# Reshaping a nanobody against Archease, step by step

A cysteine, set in a strand between a leucine and an isoleucine, marked the site examined here on Archease from Desulfatirhabdium butyrativorans. Around it lay neighbouring strands, a helix and several charged side chains.

Target sequence: MPKPFYGFLDHTADLGIWVEGRDLCGLFANAALALSDLLVECPSDDPSRCSGRCFSIEQADLETLLVGWLREILYVWSVEKRYAARILCIELSEYRLTAKIELGYYDANRCELLHDIKAVTYHQVEVNRSHNGYRAQVIFDV

Starting nanobody (VHH): QVQLVESGGGLVQVGGSLRLSCVVSGSTFSYYAIGWYRQAPGKRREMVADILNVDNINYAGSVKGRFTISRDNAKKTSYLQMNNVKPEDTGVYYCRLLSFNDYWGQGTQVTVSS

In silico complex, binder last:
């Protein structure tokens, strides 16, 4: 199901999205959920989720922090075939992010693979204040 | 010390409404998702709803459209509005602060009667 906090950029070569949040923590939470939405669609009838996964990332600015954050999410998908199902907590202080995420699992009988995303790029990455909070854009290499 | 205190439980008729509250003390409430869980007799504790912020709200399929979770960060409080309750909604309702150490309240009983 589409979510109101992200949408597609009008590009012809690569996959790009915009993401919104009412504050920076919400923006980064929504970005991780948006990436997972692009990777896989799984019904929410998952019987159990074993544990949350903790993340800690520090970068030089908000744009590099966003790319680094999404690269962590993509890496977990690439290696473990797990995706960000829920954001349990997220803290952001300057350019340091810590988060706890509940990971879902891919199951070929239950889930549908969507985009084959190879990388999160720095190309045209932006994090800007907007009227109702923050808005970011990011382009993926497919 | 982090403490969670639920209130608002009680007896409610099928099809009725009830509002639960969870007050949290001793934490930076706004950084953490807060959730409601329930346990019926002889069953495992199950998630009902959780909320990080207005854009990140999750519901169990069995309550979607009937229950509404919300939070007031200034009051460090979460609310669970239960509408159109059914007999299967009977149980002890717990709130949970989903921090790195996970904290639970003592629970409040909800009993749905015909």
């Amino acid at each position: 199901m589409p979510k109101p906090f992200y949408g597609f950029l009008d590009h012809t070569a690569d996959l790009g999205i915009w993401v919104e949040g009412r504050d920076l923590c919400g923006l980064f939470a929504n970005a991780a959920l948006a990436l997972s939405d692009l990777l896989v669609e799984c019904p929410s009838d998952d019987p159990s989720r074993c544990s949350g996964r903790c993340f800690s990332i520090e970068q030089a600015d908000l744009e590099t922090l966003l790319v680094g954050w999404l690269r962590e999410i993509l890496y977990v998908w690439s290696v473990e075939k797990r995706y960000a199902a829920r954001i349990l907590c997220i803290e952001l202080s300057e350019y340091r992010l810590t988060a706890k995420i509940e990971l879902g699992y891919y199951d070929a009988n239950r889930c549908e693979l969507l985009h084959d995303i190879k990388a999160v790029t720095y190309h045209q990455v932006e994090v800007n204040r907007s009227h109702n909070g923050y808005r970011a854009q990011v382009i993926f290499d497919v | 010390q982090v403490q969670l205190v639920e209130s608002g439980g009680g007896l409610v008729q099928v099809g009725g409404s009830l509002r639960l509250s969870c007050v949290v003390s001793g934490s930076t409430f706004s950084y953490y998702a807060i959730g409601w869980y329930r346990q019926a007799p002889g069953k495992r504790r199950e998630m009902v709803a959780d909320i990080l912020n207005v854009d990140n709200i999750n519901y169990a399929g069995s309550v979607k459209g009937r229950f509404t979770i919300s939070r007031d960060n200034a009051k460090k409080t979460s609310y669970l509005q239960m509408n159109n309750v059914k007999p299967e909604d009977t149980g002890v309702y717990y709130c949970r602060l989903l921090s790195f150490n996970d904290y639970w309240g003592q629970g409040t009983q909800v009993t749905v009667s015909s």

None of these nanobodies was made or tested, and all structures and binding effects were computed predictions. At each step, a script applied one or more replacements to the current lead, meaning the best design so far. Residues were numbered sequentially along each chain, not by an antibody scheme.

## Step 1: Y31L+D50P+F100P

Y31L+D50P+F100P, one replacement in each of the nanobody's binding loops (CDR1, CDR2 and CDR3), was predicted to bind more weakly than the start. Neither design had a reliable placement on the target, so contacts could not explain the result. Proline restricts the backbone and lacks an amide hydrogen, which may have disturbed the loops, but no single replacement could be blamed.

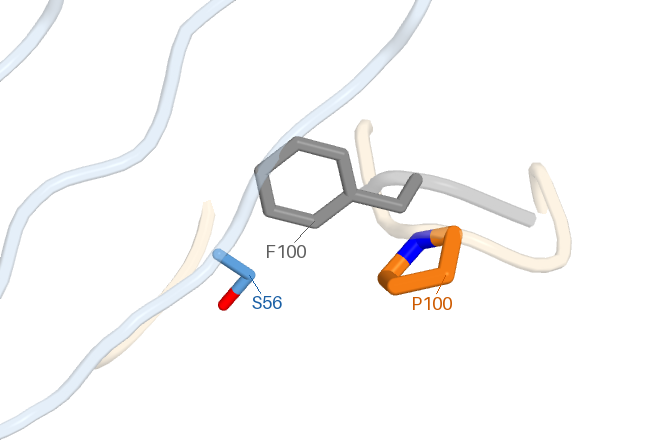
F100P near target S56, with the old binder laid onto the new pose, the old side chain in gray, the new one in orange and the target in blue. Each close-up shows one of several predicted models, with close polar atoms joined by dashes; a bond that most other predictions lack is treated as absent in the text.

## Step 2: Y31M

With Y31M, the nanobody was predicted to bind more weakly. A flexible thioether chain took the place of an aromatic ring and its hydroxyl in CDR1. The binding mode remained uncertain, leaving the cause open.

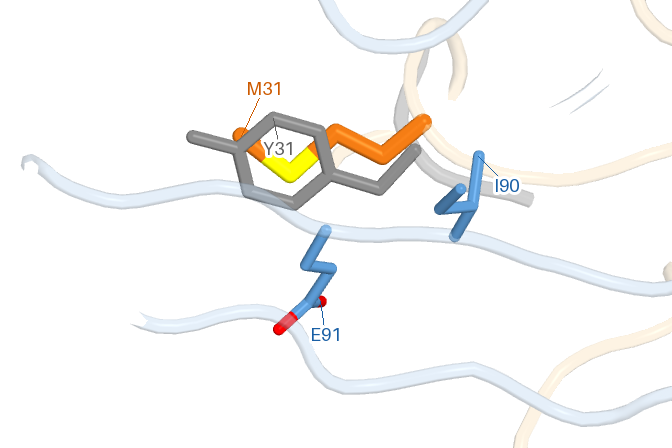
Y31M beside target I90 and E91.

## Step 3: F100S

F100S in CDR3 weakened predicted binding. Serine offers far less nonpolar surface to bury than phenylalanine, a plausible cost, though neither model was dependable enough to show it.

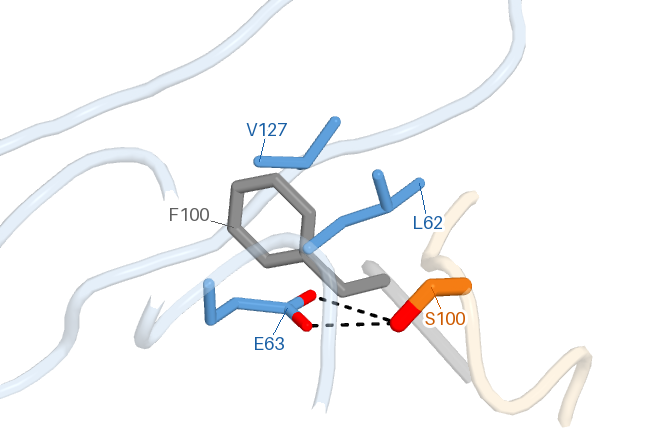
F100S with target L62, E63 and V127, the old binder overlaid on the new pose.

## Step 4: D55T

The D55T variant was predicted to bind more weakly than the current lead. It exchanged a negative charge in CDR2 for a neutral, branched alcohol, and no trustworthy interface emerged to explain the effect.

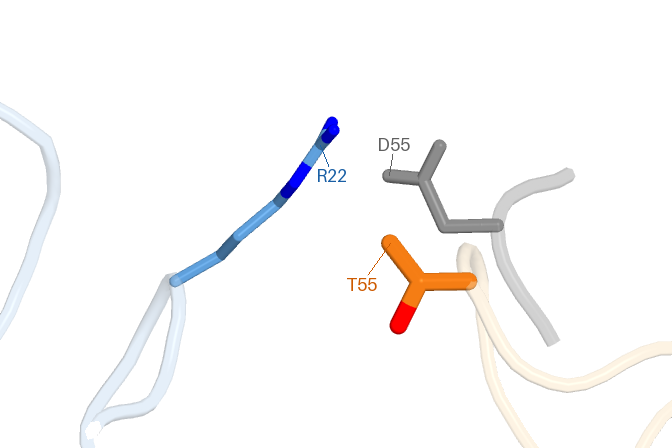
D55T near target R22, with the old binder superimposed on the new pose.

## Step 5: D102W

D102W lowered predicted affinity. A large indole replaced a small acidic group in CDR3, yet the added hydrophobic surface did not settle the nanobody on a definite site.

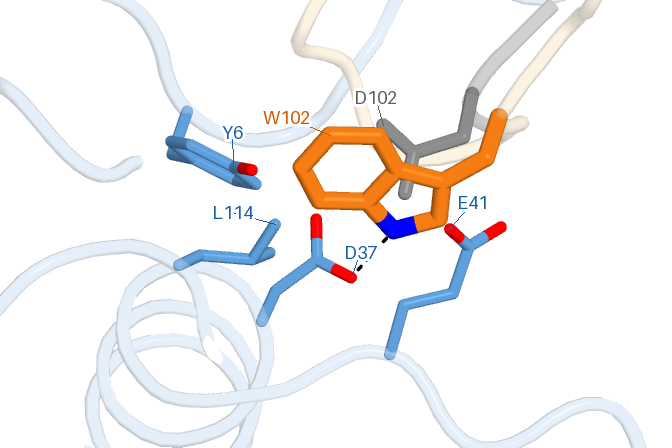
D102W with target Y6, D37, E41 and L114, the old binder laid onto the new pose.

## Step 6: L52M

After L52M, the design was expected to bind more weakly. This CDR2 position stayed nonpolar and similar in size but became more flexible. Its partners on the target could not be identified in either design.

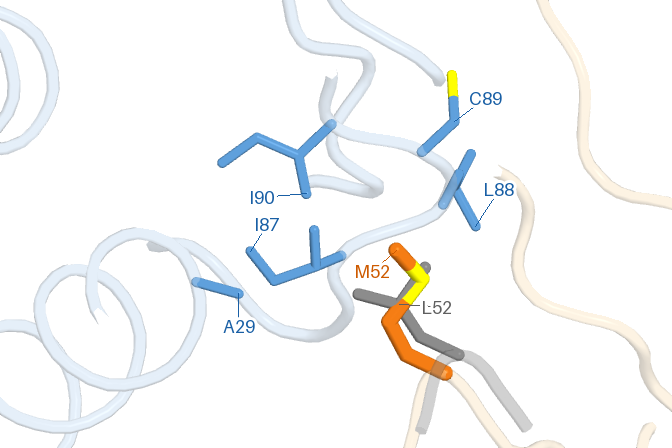
L52M among target A29, I87, L88, C89 and I90.

## Step 7: D50N

D50N was predicted to bind more weakly, so the starting sequence remained the current lead. Asparagine keeps roughly the shape of aspartate without its charge. That hinted at a use for an acid at this CDR2 position, although the uncertain poses could not confirm it.

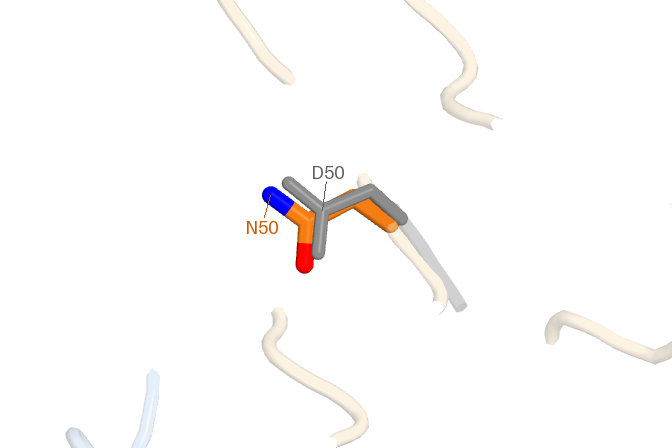
D50N with the old binder overlaid on the new pose and no target residue near enough to draw.

## Step 8: L52F

L52F was predicted to bind far more tightly and became the current lead. For the first time the nanobody took a well-defined position, with its F52 resting against target A29 in the helix and target I87 and C89 in the strand.

A flat, rigid ring probably filled this nonpolar patch better than leucine or methionine could. Methionine had fared worse, so hydrophobicity alone did not seem sufficient.

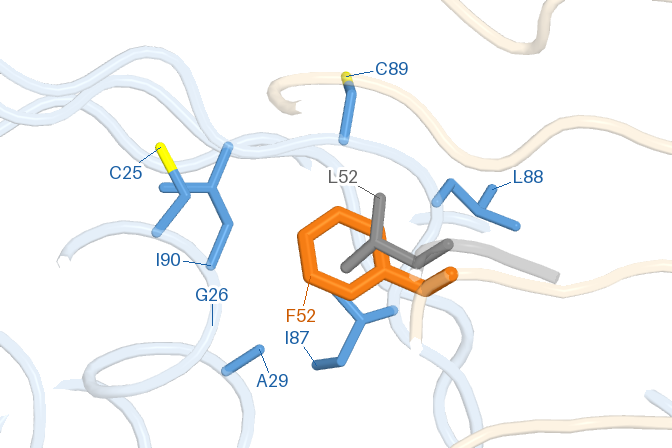
L52F amid target C25, G26, A29, I87, L88, C89 and I90.

## Step 9: Y31V

Y31V made predicted binding far weaker. In the current lead, binder Y31 lay against target C25, I90 and E91. Its backbone hydrogen-bonded to that of target I90, and its side chain reached the backbone of target L92.

With valine, the complex was no longer modelled with confidence. The short, branched side chain probably could not cover the surface that tyrosine had spanned.

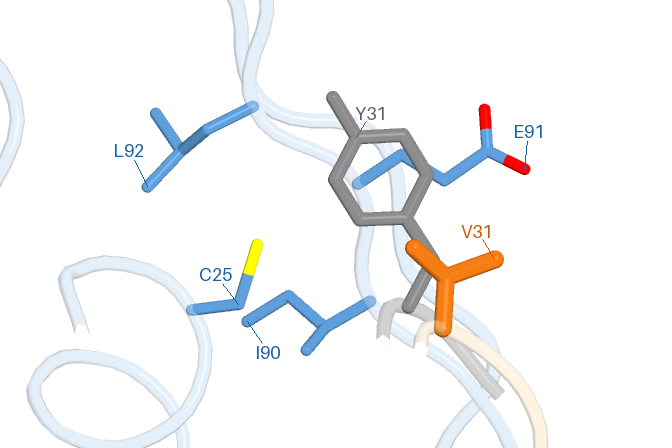
Y31V with target C25, I90, E91 and L92.

## Step 10: S30H

The nanobody carrying S30H was predicted to bind more tightly, and the replacement was kept alongside L52F. Both serine and histidine at this CDR1 position only grazed target D23 and C25, so the contacts did not account for the gain.

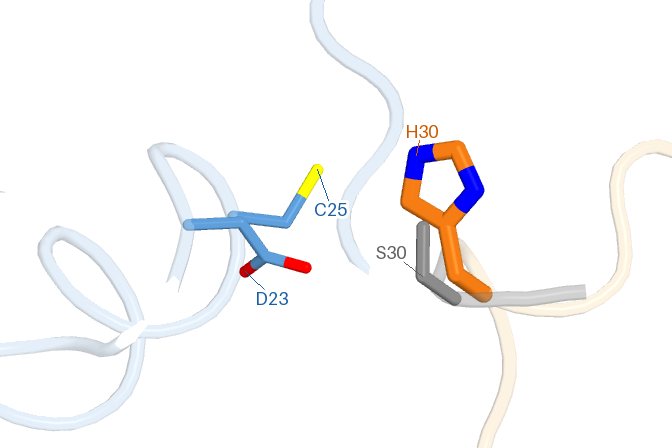
S30H next to target D23 and C25.

## Step 11: Y32T

Y32T was predicted to bind more weakly. Binder Y32 in CDR1 had leaned on target C89 and E91 and hydrogen-bonded to the glutamate, whereas threonine reached only the cysteine.

Nearby, binder Y31 lost its contact with target E91 and its bond to the L92 backbone, and binder F52 left target C25. New contacts from binder Y31 to target D23 and from the binder S99 backbone to target K100 apparently did not compensate.

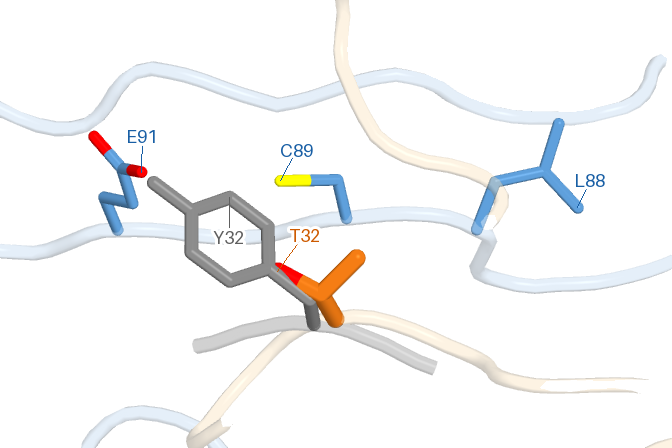
Y32T facing target L88, C89 and E91.

## Step 12: A33L

Predicted binding weakened with A33L. Like alanine, leucine at this CDR1 position touched target L88 and paired with it through a backbone hydrogen bond. The losses lay elsewhere: binder Y31 gave up its bond to the target L92 backbone, and binder F52 parted from target C25 and C89. The extra bulk may have nudged the surrounding loops.

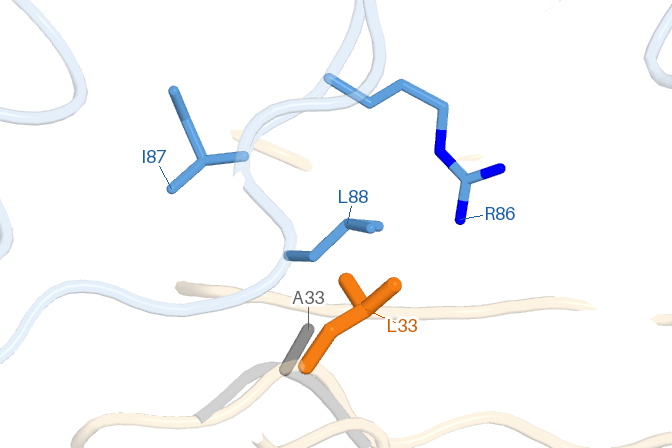
A33L alongside target R86, I87 and L88.

## Step 13: Y32W

With Y32W, the design was expected to bind far more weakly, and it lost its defined pose. Tryptophan kept an aromatic surface, but its wider ring system may have fitted poorly over target C89 and E91. It also lacked tyrosine's hydroxyl for bonding to that glutamate.

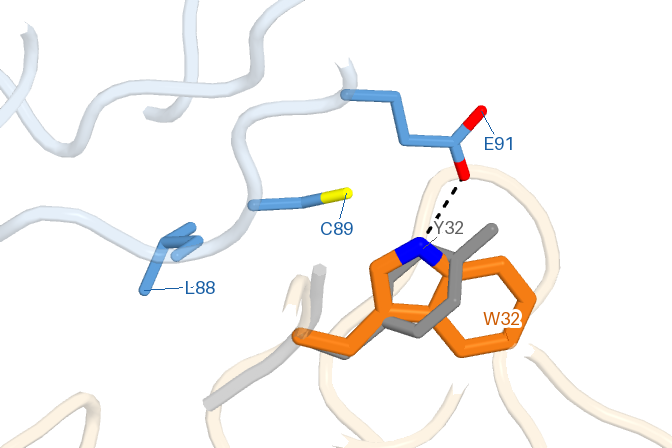
Y32W with target L88, C89 and E91.

## Step 14: F100I

F100I caused a large drop in predicted affinity. Binder F100 had covered a broad patch across the target's strands, made of C54, C89, E91, T98, A99 and K100. The isoleucine variant could not be placed reliably. Together with the earlier serine result, this suggested that the patch suited a broad aromatic face.

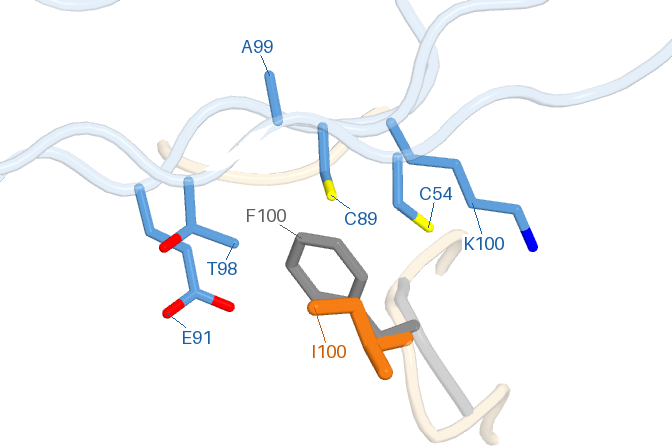
F100I among target C54, C89, E91, T98, A99 and K100.

## Step 15: A33V

The A33V variant was predicted to bind far more weakly. Alanine had sat backbone to backbone with target L88, while valine left no credible pose. Size alone was an unlikely cause, because the larger leucine had preserved that pairing. Valine branches right next to the backbone, which may have crowded such a close approach.

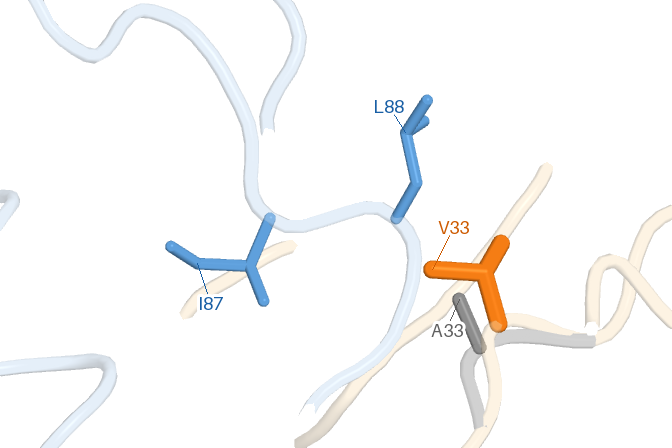
A33V beside target I87 and L88.

## Step 16: Y31W

Y31W sharply weakened predicted binding. The placement became uncertain, so tyrosine's contacts around target C25 and I90 could no longer be traced. With methionine, valine and now tryptophan all faring worse, the position appeared to favor tyrosine's particular combination of ring size and hydroxyl.

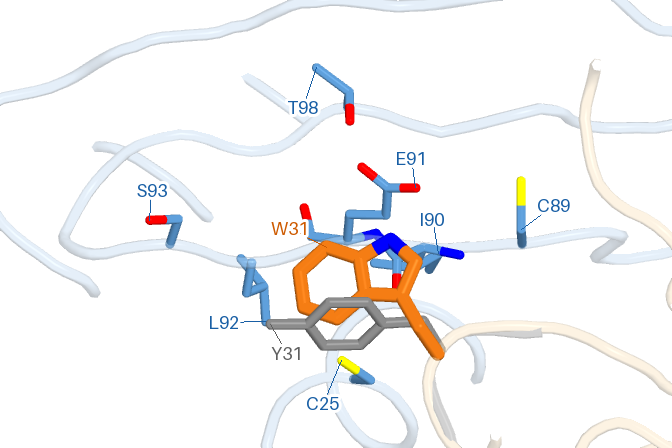
Y31W laid onto the earlier design's pose, with target C25, C89, I90, E91, L92, S93 and T98.

## Step 17: Y32T+A33L+L98G

Y32T+A33L+L98G was predicted to bind more tightly, and all three replacements entered the current lead. Binder T32 kept contact with target C89 but not E91, and binder L33 retained the packing and backbone bond with target L88. In CDR3, binder L98 had pressed against target L88, whereas glycine only brushed L88 and C89.

Binder R96 gained a salt bridge with target E102, and binder Y31 gained packing and a hydrogen bond with target D23. As in step 11, binder Y31 lost target E91 and L92, and binder F52 lost target C25.

Y32T and A33L had each been unfavorable alone. Removing the side chain at binder position 98 may have made room for the new leucine or let CDR3 shift, but L98G was never tried alone, so the gain belonged to the combination.

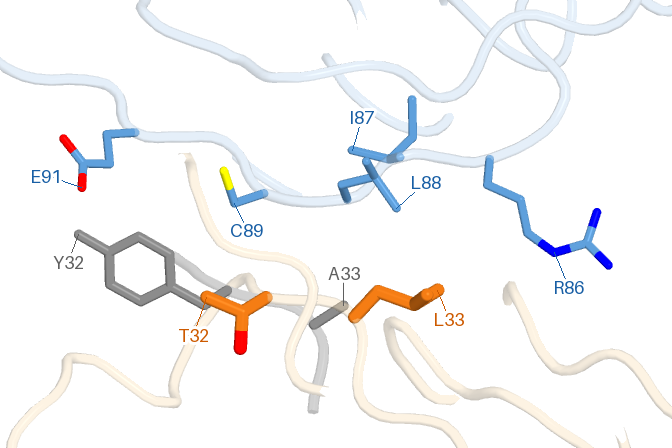
Y32T+A33L with target R86, I87, L88, C89 and E91.

## Step 18: F52W

F52W was predicted to bind far more weakly and was not kept. Tryptophan preserved phenylalanine's contacts with target A29, I87 and I90 and added C89, while binder L33 reached target R86. However, binder D55 lost its packing against target F5 and its hydrogen bond to target N30. The larger ring may have lifted that part of CDR2 away, costing more than the extra packing returned.

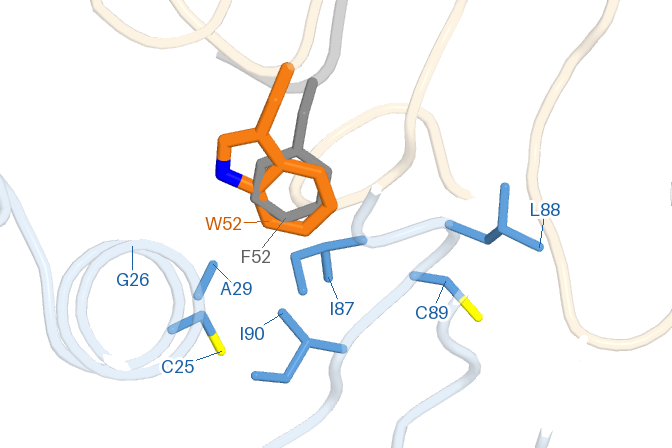
F52W amid target C25, G26, A29, I87, L88, C89 and I90.

## The resulting design

The best design overall came from step 17 and carried S30H+Y32T+A33L+L52F+L98G. It was predicted to bind far more tightly than the start, with a confidently modelled interface.

Final sequence: QVQLVESGGGLVQVGGSLRLSCVVSGSTFHYTLIGWYRQAPGKRREMVADIFNVDNINYAGSVKGRFTISRDNAKKTSYLQMNNVKPEDTGVYYCRLGSFNDYWGQGTQVTVSS

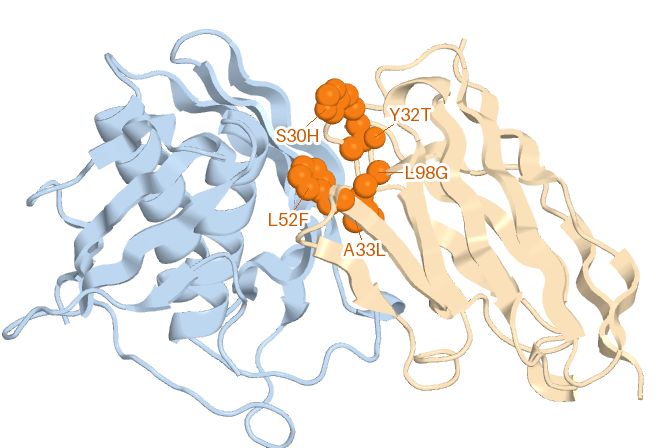
The whole final complex, with the target in pale blue, the binder in pale orange and the side chains that differ from the start as orange spheres.

## What this target wanted from a binder

The predictions favored an aromatic anchor in each binding loop, arranged around the target's C89 strand. Tyrosine at binder position 31 lay on target C25 and I90 and bonded to D23. Phenylalanine at 52 fitted between the target's helix and strand, and phenylalanine at 100 covered the strands around target C54 and K100. Backbone hydrogen bonds from binder positions 31 and 33 to target I90 and L88 aligned CDR1.

The favored design surrounded this core with polar partners. Binder D50 and R96 formed salt bridges with target R86 and E102 respectively, and binder D55 and N56 hydrogen-bonded to target N30. In the binder, histidine was preferred to serine at 30, while T32 and L33 were favored only when combined with G98.

The predictions argued against tryptophan at binder positions 31, 32, 52 and 102, valine at 33, nonaromatic side chains at the anchors, and neutralizing D50 or D55, although the evidence at 50, 55 and 102 came from uncertain poses. Overall, they favored rings sized to their patches over added bulk.